# Nanobody substitutions against a putative Bacteroidota nucleotidyltransferase

The target was a putative nucleotidyltransferase from Bacteroidota, possibly a single domain of the full protein.

Target sequence: MEIINIHTKTLERLCQKYSVKRMYVFGSVTTPLFTQESDLDFLIDFDDKLDFATYANNFFLLQEELSNLFHRKIDLITEKSLRNPYLIESINASKKMIYGSE

Starting nanobody (VHH): EVQLVESGGGLVQAGESLRLSCAASGSIASAYGVGWYRQPPGKQREGVAAILSDGLRLYAESVKGRFAISKANAKNTVYLQMNSLRPEDTAVYYCKVYRPGAAYWGQGTQVTVSS

Predicted structure:
Amino acid sequence: MEIINIHTKTLERLCQKYSVKRMYVFGSVTTPLFTQESDLDFLIDFDDKLDFATYANNFFLLQEELSNLFHRKIDLITEKSLRNPYLIESINASKKMIYGSE
Amino acid sequence: EVQLVESGGGLVQAGESLRLSCAASGSIASAYGVGWYRQPPGKQREGVAAILSDGLRLYAESVKGRFAISKANAKNTVYLQMNSLRPEDTAVYYCKVYRPGAAYWGQGTQVTVSS
């Protein structure tokens, strides 16, 4: 979690820039198993009012900016993409909110 | 740099189907997403369908249930299956691929649907 906490202000600016309503981290970054070789897993939900073109563009640009910020592989997952109940339960068990509110 | 070449466009009658293909000169498996856009005559380019890197498929409301986007990573190819075509689907269709560092557009393929 320290790698996330270092960049809190930048992450807030990115979420505002790209209309992210909520952002979580999950997976290894929330555990002692996190290493310098680990991917970063983000779960996001965009503002409900984004049209198709803005939604897609913001997803792509946000993923690029996160990759540039952390210099490692970023797995960016939208809440809308989640369908597997087992995966959802696993993500919910480890996720930590870093931007926004329920 | 990625080059994109669309194919499969043409003139069809309403109710018929077409399958568009977009061949990429580089890997699409590492892309942030792939999509199809279209520009109807005299109108601005609009989104049709996209696949995001998390597997989410997006569709414009006007094409839901009729169009299906897919990709074959091993072939570096994106597809658009267009069923139950209507005259209002007439447009130049563009492939777009978002990769680290840049987005790339194809040159477009014309789809014309007659009544």

The site combined a helical face, carrying target Phe52, Tyr55, Ala56, Phe59, Phe60, Gln63 and Glu64, with a strand from Leu76 to Thr78 and the helical Lys80 and Ser81 just beyond it.

All structures and outcomes here were predicted computationally, and none was measured. Each mutant was made from, and compared with, the best design so far, called the incumbent. Nanobody residues are numbered sequentially, without an antibody numbering scheme.

## 1. Ser53 to Leu

Binder Ser53, in CDR2, hydrogen-bonded to target Gln63. The mutant underperformed badly in silico. Leucine only grazed target Phe59 and Gln63, and binder Tyr32 lost its hydrogen bond to target Glu64. A larger side chain with no hydroxyl probably suited this polar spot poorly.

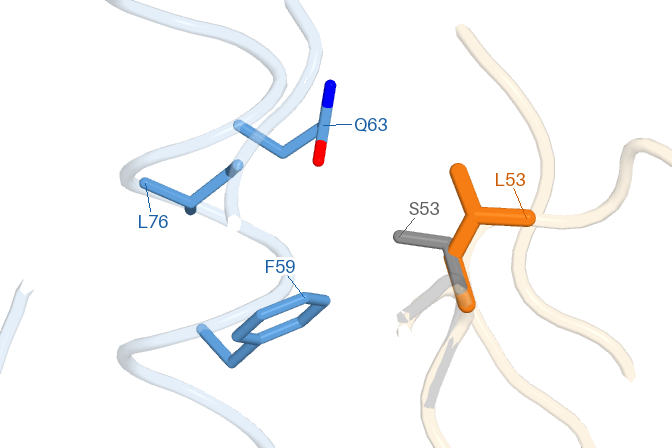
Ser53 to Leu near target Phe59, Gln63 and Leu76, with the old side chain gray, the new one orange and target residues blue. Throughout, dashed lines are the polar contacts of just the one model drawn; the text counts only contacts that most of the models share.

## 2. Gly33 to Arg and Tyr59 to Thr

Binder Gly33 in CDR1 lightly touched target Phe60, and binder Tyr59 in CDR2 brushed target Phe52. By the score, the mutant was far inferior, and it could not be placed reliably on the target. Arginine may have been too bulky for a glycine's space, though the threonine could also have contributed.

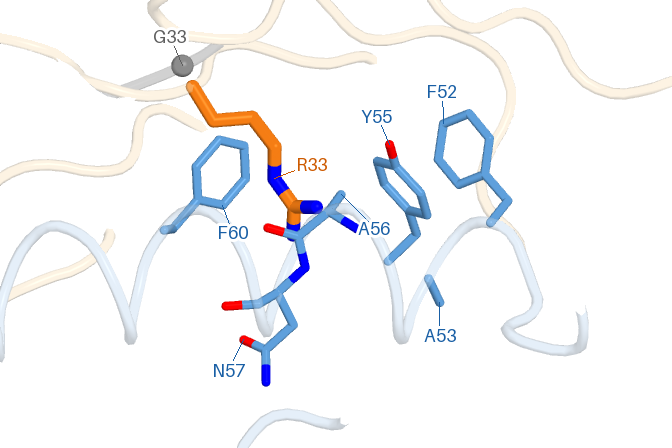
Gly33 to Arg, overlaid on the incumbent's pose near target Phe52, Ala56, Asn57 and Phe60.

## 3. Leu58 to Asp and Tyr98 to Phe

Binder Leu58 in CDR2 rested against target Phe52, Tyr55 and Ala56. Binder Tyr98 in CDR3 lay on target Phe60 and hydrogen-bonded to Asn57. This mutant underperformed by a wide margin in silico, with no dependable pose. Burying a charge against a hydrophobic patch is costly, making Asp58 the likelier cause, but Phe98 also removed a hydroxyl.

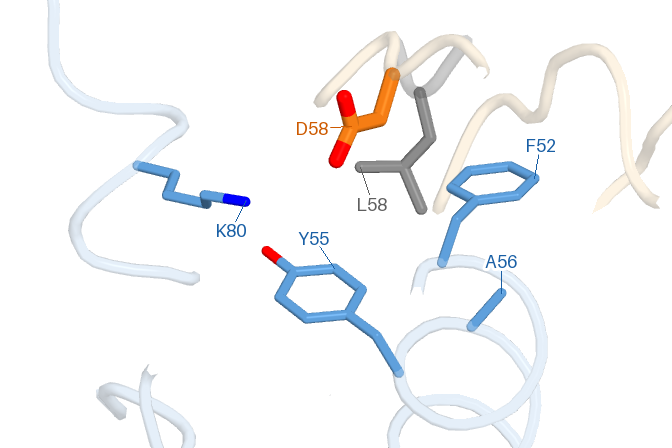
Leu58 to Asp beside target Phe52, Tyr55, Ala56 and Lys80.

## 4. Tyr32 to Met and Tyr98 to Ile

Binder Tyr32 in CDR1 spanned target Phe60, Gln63 and Glu64, hydrogen-bonding to the last, while binder Tyr98 met Phe60 and Asn57. The pair proved much inferior by the score.

Met32 reached only Gln63 and Ile98 only Phe60, and the backbone of binder Gly101 lost its hydrogen bond to Glu64. Losing both rings and several polar links plausibly loosened the hold on this helix.

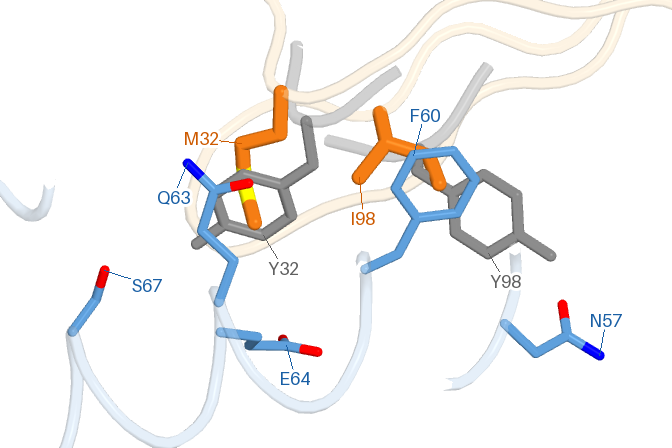
Tyr32 to Met and Tyr98 to Ile near target Asn57, Phe60, Gln63 and Glu64.

## 5. Leu56 to Ala and Tyr98 to Ile

Binder Leu56 in CDR2 bridged target Tyr55, Lys80 and Ser81, and binder Tyr98 contacted Phe60 and Asn57. In silico, the mutant underperformed the incumbent. Ala56 retained only Ser81, and Ile98 kept Phe60 without the hydrogen bond. Alanine was probably too short to cover the same surface, although neither substitution was tested alone.

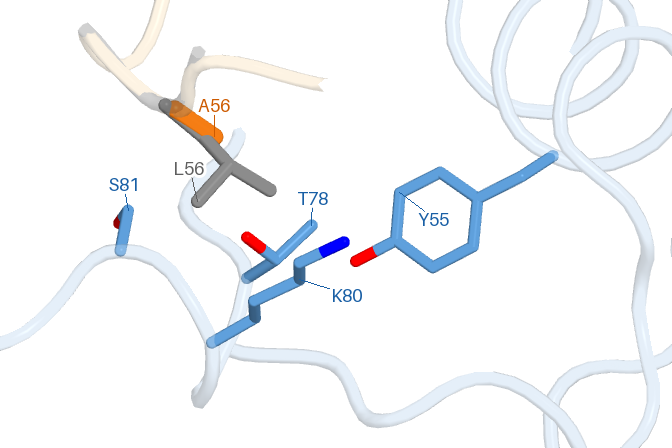
Leu56 to Ala among target Tyr55, Thr78, Lys80 and Ser81.

## 6. Val34 to Ala and Tyr98 to Glu

Binder Val34 in CDR1 had no consistent target contact, whereas binder Tyr98 touched Phe60 and bonded to Asn57. The mutant outperformed the starting design in silico and became the incumbent, so both substitutions were carried forward.

Ala34 stayed off the target, Glu98 still lay against Phe60, and binder Leu52 gained contact with target Ala56. The loops may have settled differently, but the contacts offered no clear explanation, and neither substitution could be credited alone. The Asn57 hydrogen bond was evidently dispensable in this combination.

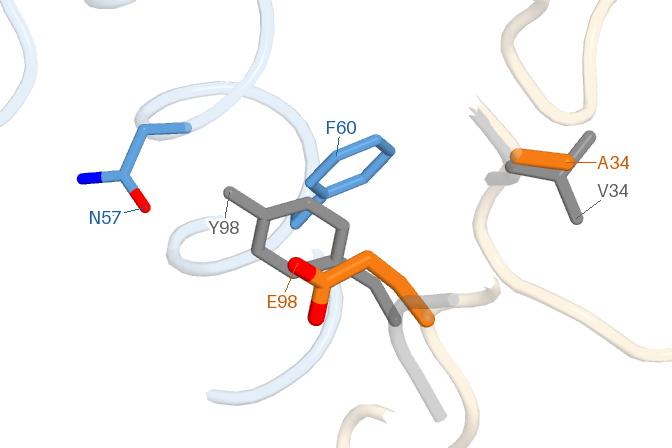
Tyr98 to Glu and Val34 to Ala, with target Asn57 and Phe60.

## 7. Tyr32 to Thr and Asp54 to Ser

Binder Tyr32 covered target Phe60, Gln63 and Glu64. Binder Asp54 in CDR2 nestled against Phe59, Ile77, Thr78 and Ser81, hydrogen-bonding to Ser81 and to both the side chain and backbone of Thr78. The result was far inferior by the score, and its placement was uncertain. Both replacements were shorter and probably could not reach the original partners.

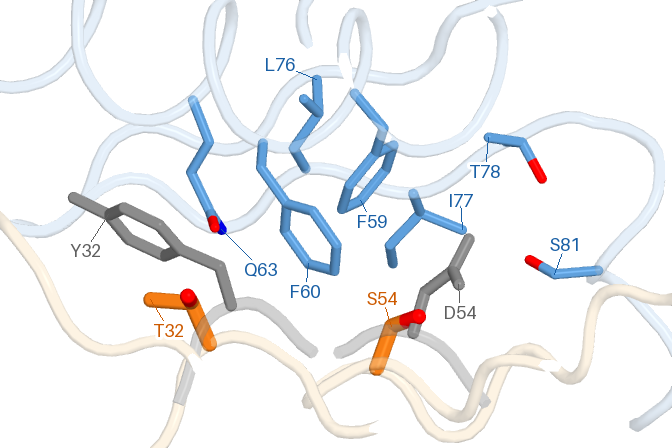
Asp54 to Ser and Tyr32 to Thr near target Phe59, Phe60, Gln63, Thr78 and Ser81.

## 8. Leu52 to Tyr

Binder Leu52 in CDR2 sat among target Tyr55, Ala56, Phe59 and Phe60. This single substitution underperformed heavily in silico, leaving no convincing pose. Aromatic surroundings did not guarantee room for another ring: the pocket seemed to fit leucine closely, and tyrosine was probably too large.

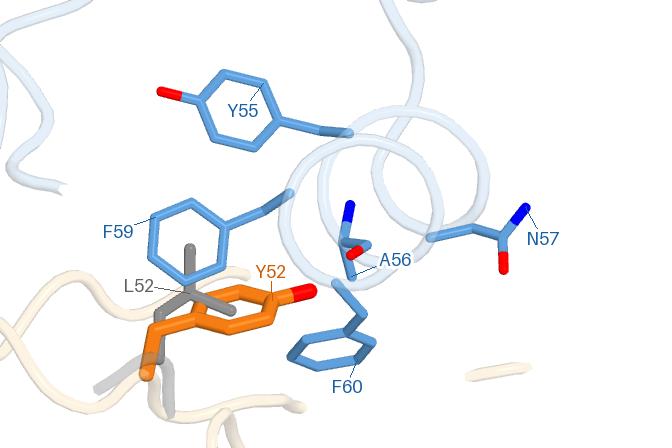
Leu52 to Tyr, overlaid on the incumbent's pose among target Tyr55, Ala56, Phe59 and Phe60.

## 9. Tyr32 to Phe and Leu56 to Tyr

Binder Tyr32 donated a hydrogen bond to target Glu64 while lying across the helix. In this incumbent, binder Leu56 touched target Tyr55, Thr78, Lys80 and Ser81. The score placed the mutant as inferior.

Phe32 preserved the packing but could not form the hydrogen bond, and Tyr56 kept every partner except Thr78. Binder framework residue Tyr37 regained a contact with target Phe52, while binder Leu52 lost Ala56 and Asp54 no longer packed against Thr78. The missing hydroxyl at position 32 was a plausible cause, though this pair alone could not establish that.

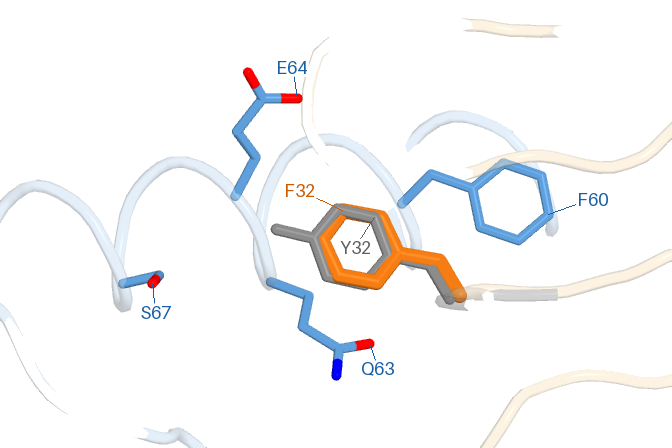
Tyr32 to Phe beside target Phe60, Gln63, Glu64 and Ser67.

## 10. Tyr32 to Phe and Pro100 to Gly

Binder Tyr32 bonded to target Glu64, which binder Pro100 in CDR3 only skimmed. The mutant underperformed severely in silico and had no well-defined position on the target. Phe32 had been compatible with a pose in mutant 9, so extra loop flexibility from replacing proline with glycine may have compounded the loss of the hydroxyl.

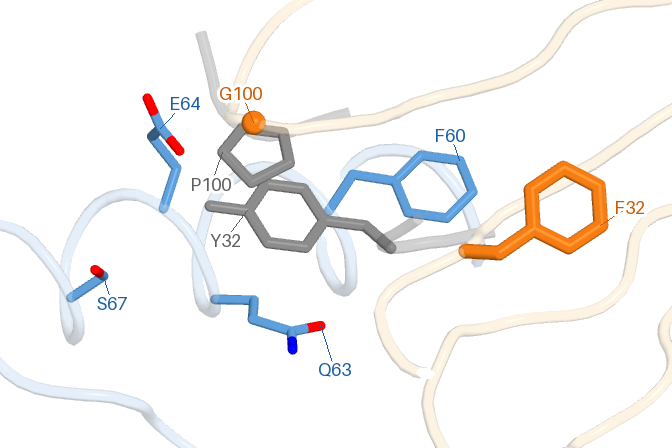
Tyr32 to Phe and Pro100 to Gly, overlaid on the incumbent's pose near target Phe60, Gln63 and Glu64.

## 11. Leu52 to Met and Leu58 to Asn

The two binder leucines shared target Tyr55 and Ala56, with Leu52 extending to Phe59 and Phe60, and Leu58 to Phe52. Replacing them gave a design far inferior by the score, without a trustworthy pose. Methionine is hydrophobic but unbranched and more flexible, while asparagine is polar. Either could have spoiled the fit to this oily surface.

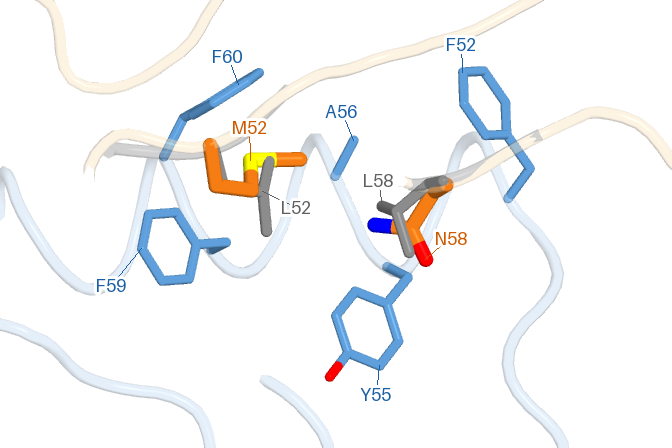
Leu52 to Met and Leu58 to Asn, overlaid on the incumbent's pose near target Phe52, Tyr55, Phe59 and Phe60.

## 12. Tyr32 to Met and Leu52 to Glu

Binder Tyr32 and Leu52 both touched target Phe60, the former continuing toward Gln63 and Glu64, the latter toward Tyr55, Ala56 and Phe59. In silico this mutant greatly underperformed, and no reliable arrangement emerged. Glutamate would have put a charge among aromatic rings, and methionine could not replace the tyrosine's hydrogen bond. Both probably contributed.

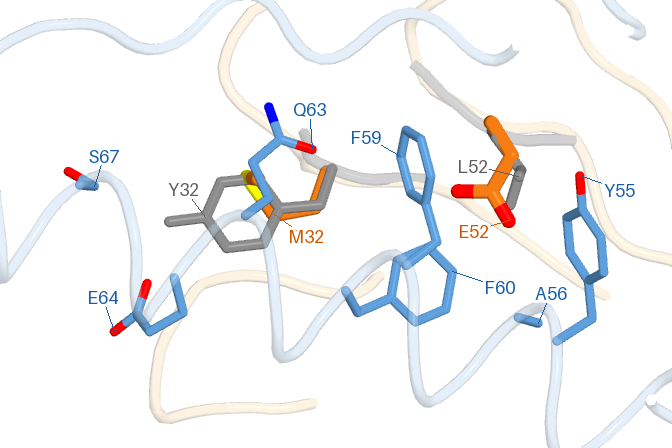
Tyr32 to Met and Leu52 to Glu, overlaid on the incumbent's pose near target Tyr55, Phe59, Phe60 and Glu64.

## 13. Gly33 to Lys and Leu52 to Ala

Binder Gly33 grazed target Phe60, beside the pocket filled by binder Leu52. The mutant was markedly inferior by the score, with its docking unresolved. Alanine would have left the pocket underfilled. Lysine, like arginine earlier, may have crowded position 33, although neither was tried alone.

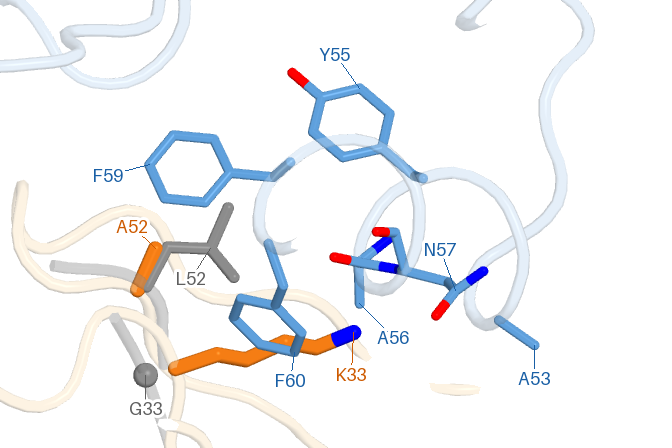
Leu52 to Ala and Gly33 to Lys, overlaid on the incumbent's pose near target Tyr55, Ala56, Phe59 and Phe60.

## 14. Asp54 to Asn and Tyr59 to Ile

Binder Asp54 hydrogen-bonded to target Thr78 and Ser81, and binder Tyr59 made slight contact with target Phe52. The mutant underperformed sharply in silico and lacked a credible pose. Asparagine matches aspartate in size, but loses the charge and turns an acceptor into a donor, which could have disrupted those bonds. An effect of replacing Tyr59 could not be excluded.

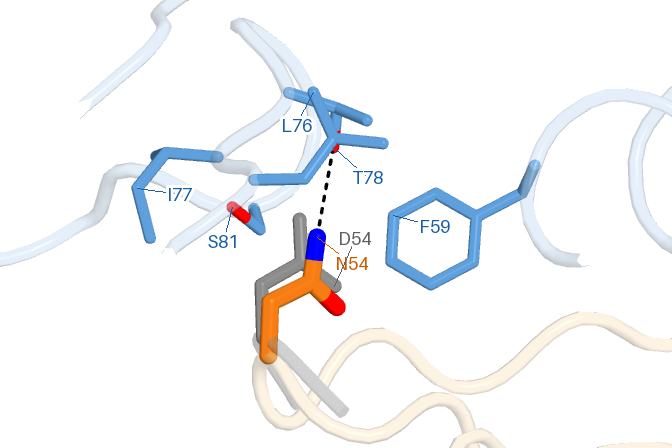
Asp54 to Asn beside target Phe59, Ile77, Thr78 and Ser81.

## 15. Leu56 to Tyr

Binder Leu56 lay against target Tyr55, Thr78, Lys80 and Ser81. The mutant was about level by the score, and the incumbent was retained.

Tyr56 kept all those contacts but Thr78. Binder Tyr37 picked up target Phe52, while binder Leu52 lost Ala56. Position 56 apparently had room for a ring, which pointed to Tyr32 to Phe as the main cost in mutant 9.

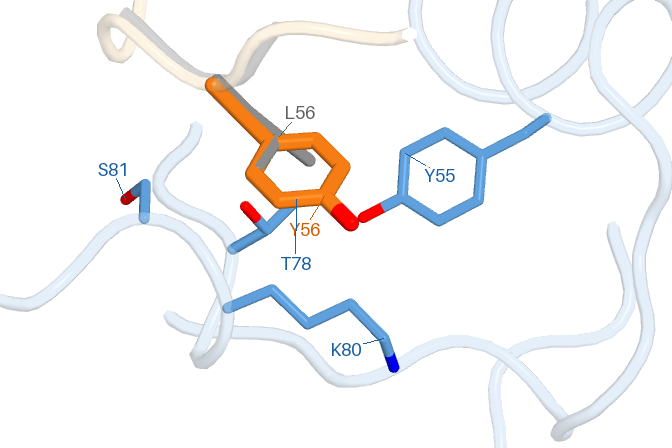
Leu56 to Tyr among target Tyr55, Thr78, Lys80 and Ser81.

## 16. Arg99 to Met

Binder Arg99 in CDR3 made no persistent contact with the target. The mutant was superior by the score and became the incumbent. Met99 made no lasting contact either, so direct interactions did not explain the gain. Removing the charge might have altered the loop's preferred shape.

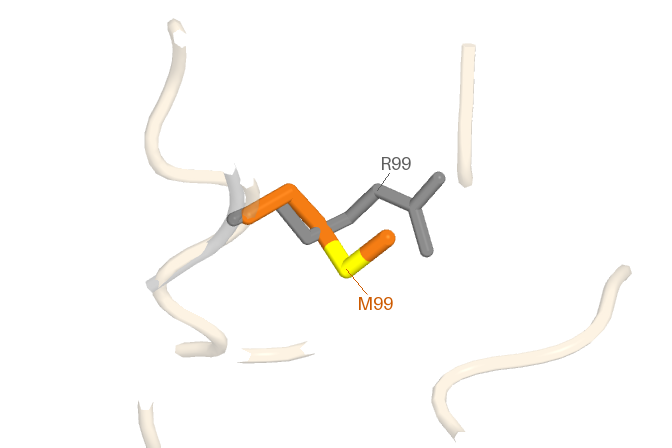
Arg99 to Met, with no target residue near enough to be drawn.

## The resulting design

The best design carried Val34 to Ala, Tyr98 to Glu and Arg99 to Met. It far outperformed the starting nanobody in silico, and its interface was predicted with confidence.

Final sequence: EVQLVESGGGLVQAGESLRLSCAASGSIASAYGAGWYRQPPGKQREGVAAILSDGLRLYAESVKGRFAISKANAKNTVYLQMNSLRPEDTAVYYCKVEMPGAAYWGQGTQVTVSS

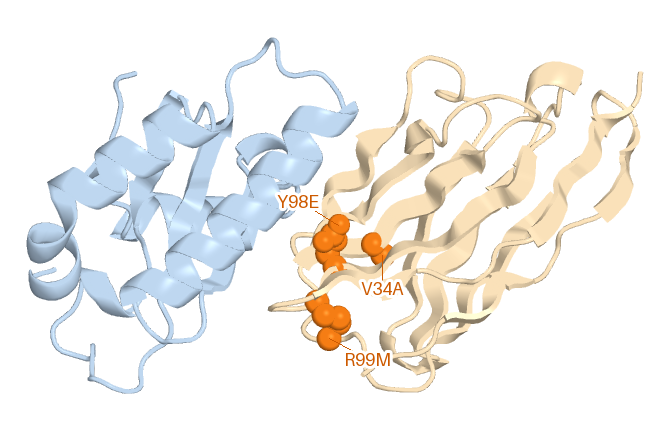
The whole final complex, with the target pale blue, the binder pale orange and side chains differing from the start as orange spheres.

## What the predictions favored

The modelled interface rested mainly on CDR2 and binder Tyr32. The target's aromatic face favored leucine at binder position 52, among Tyr55, Ala56, Phe59 and Phe60, and at 58, against Phe52, Tyr55 and Ala56. Binder Ala50 added contact with Phe52. Position 56 accommodated either leucine or tyrosine.

Around that core, the predictions favored specific polar partners on the binder: Tyr32, with its ring on target Phe60 and its hydroxyl on Glu64; a small Ser53 for Gln63; and Asp54 for Thr78 and Ser81. Gains came at the periphery, from Ala34 together with Glu98, and from Met99. Binder Arg57 ended up near target Arg83, a possible repulsion that went untested.

The predictions argued against enlarging Leu52 to a ring, putting leucine at 53 or removing Tyr32's hydroxyl. With less certainty, because the substitutions came in pairs, they also discouraged polar or charged residues at 52 and 58, alanine at 52 or 56, long basic side chains at 33, and replacing Asp54, Tyr59 or Pro100.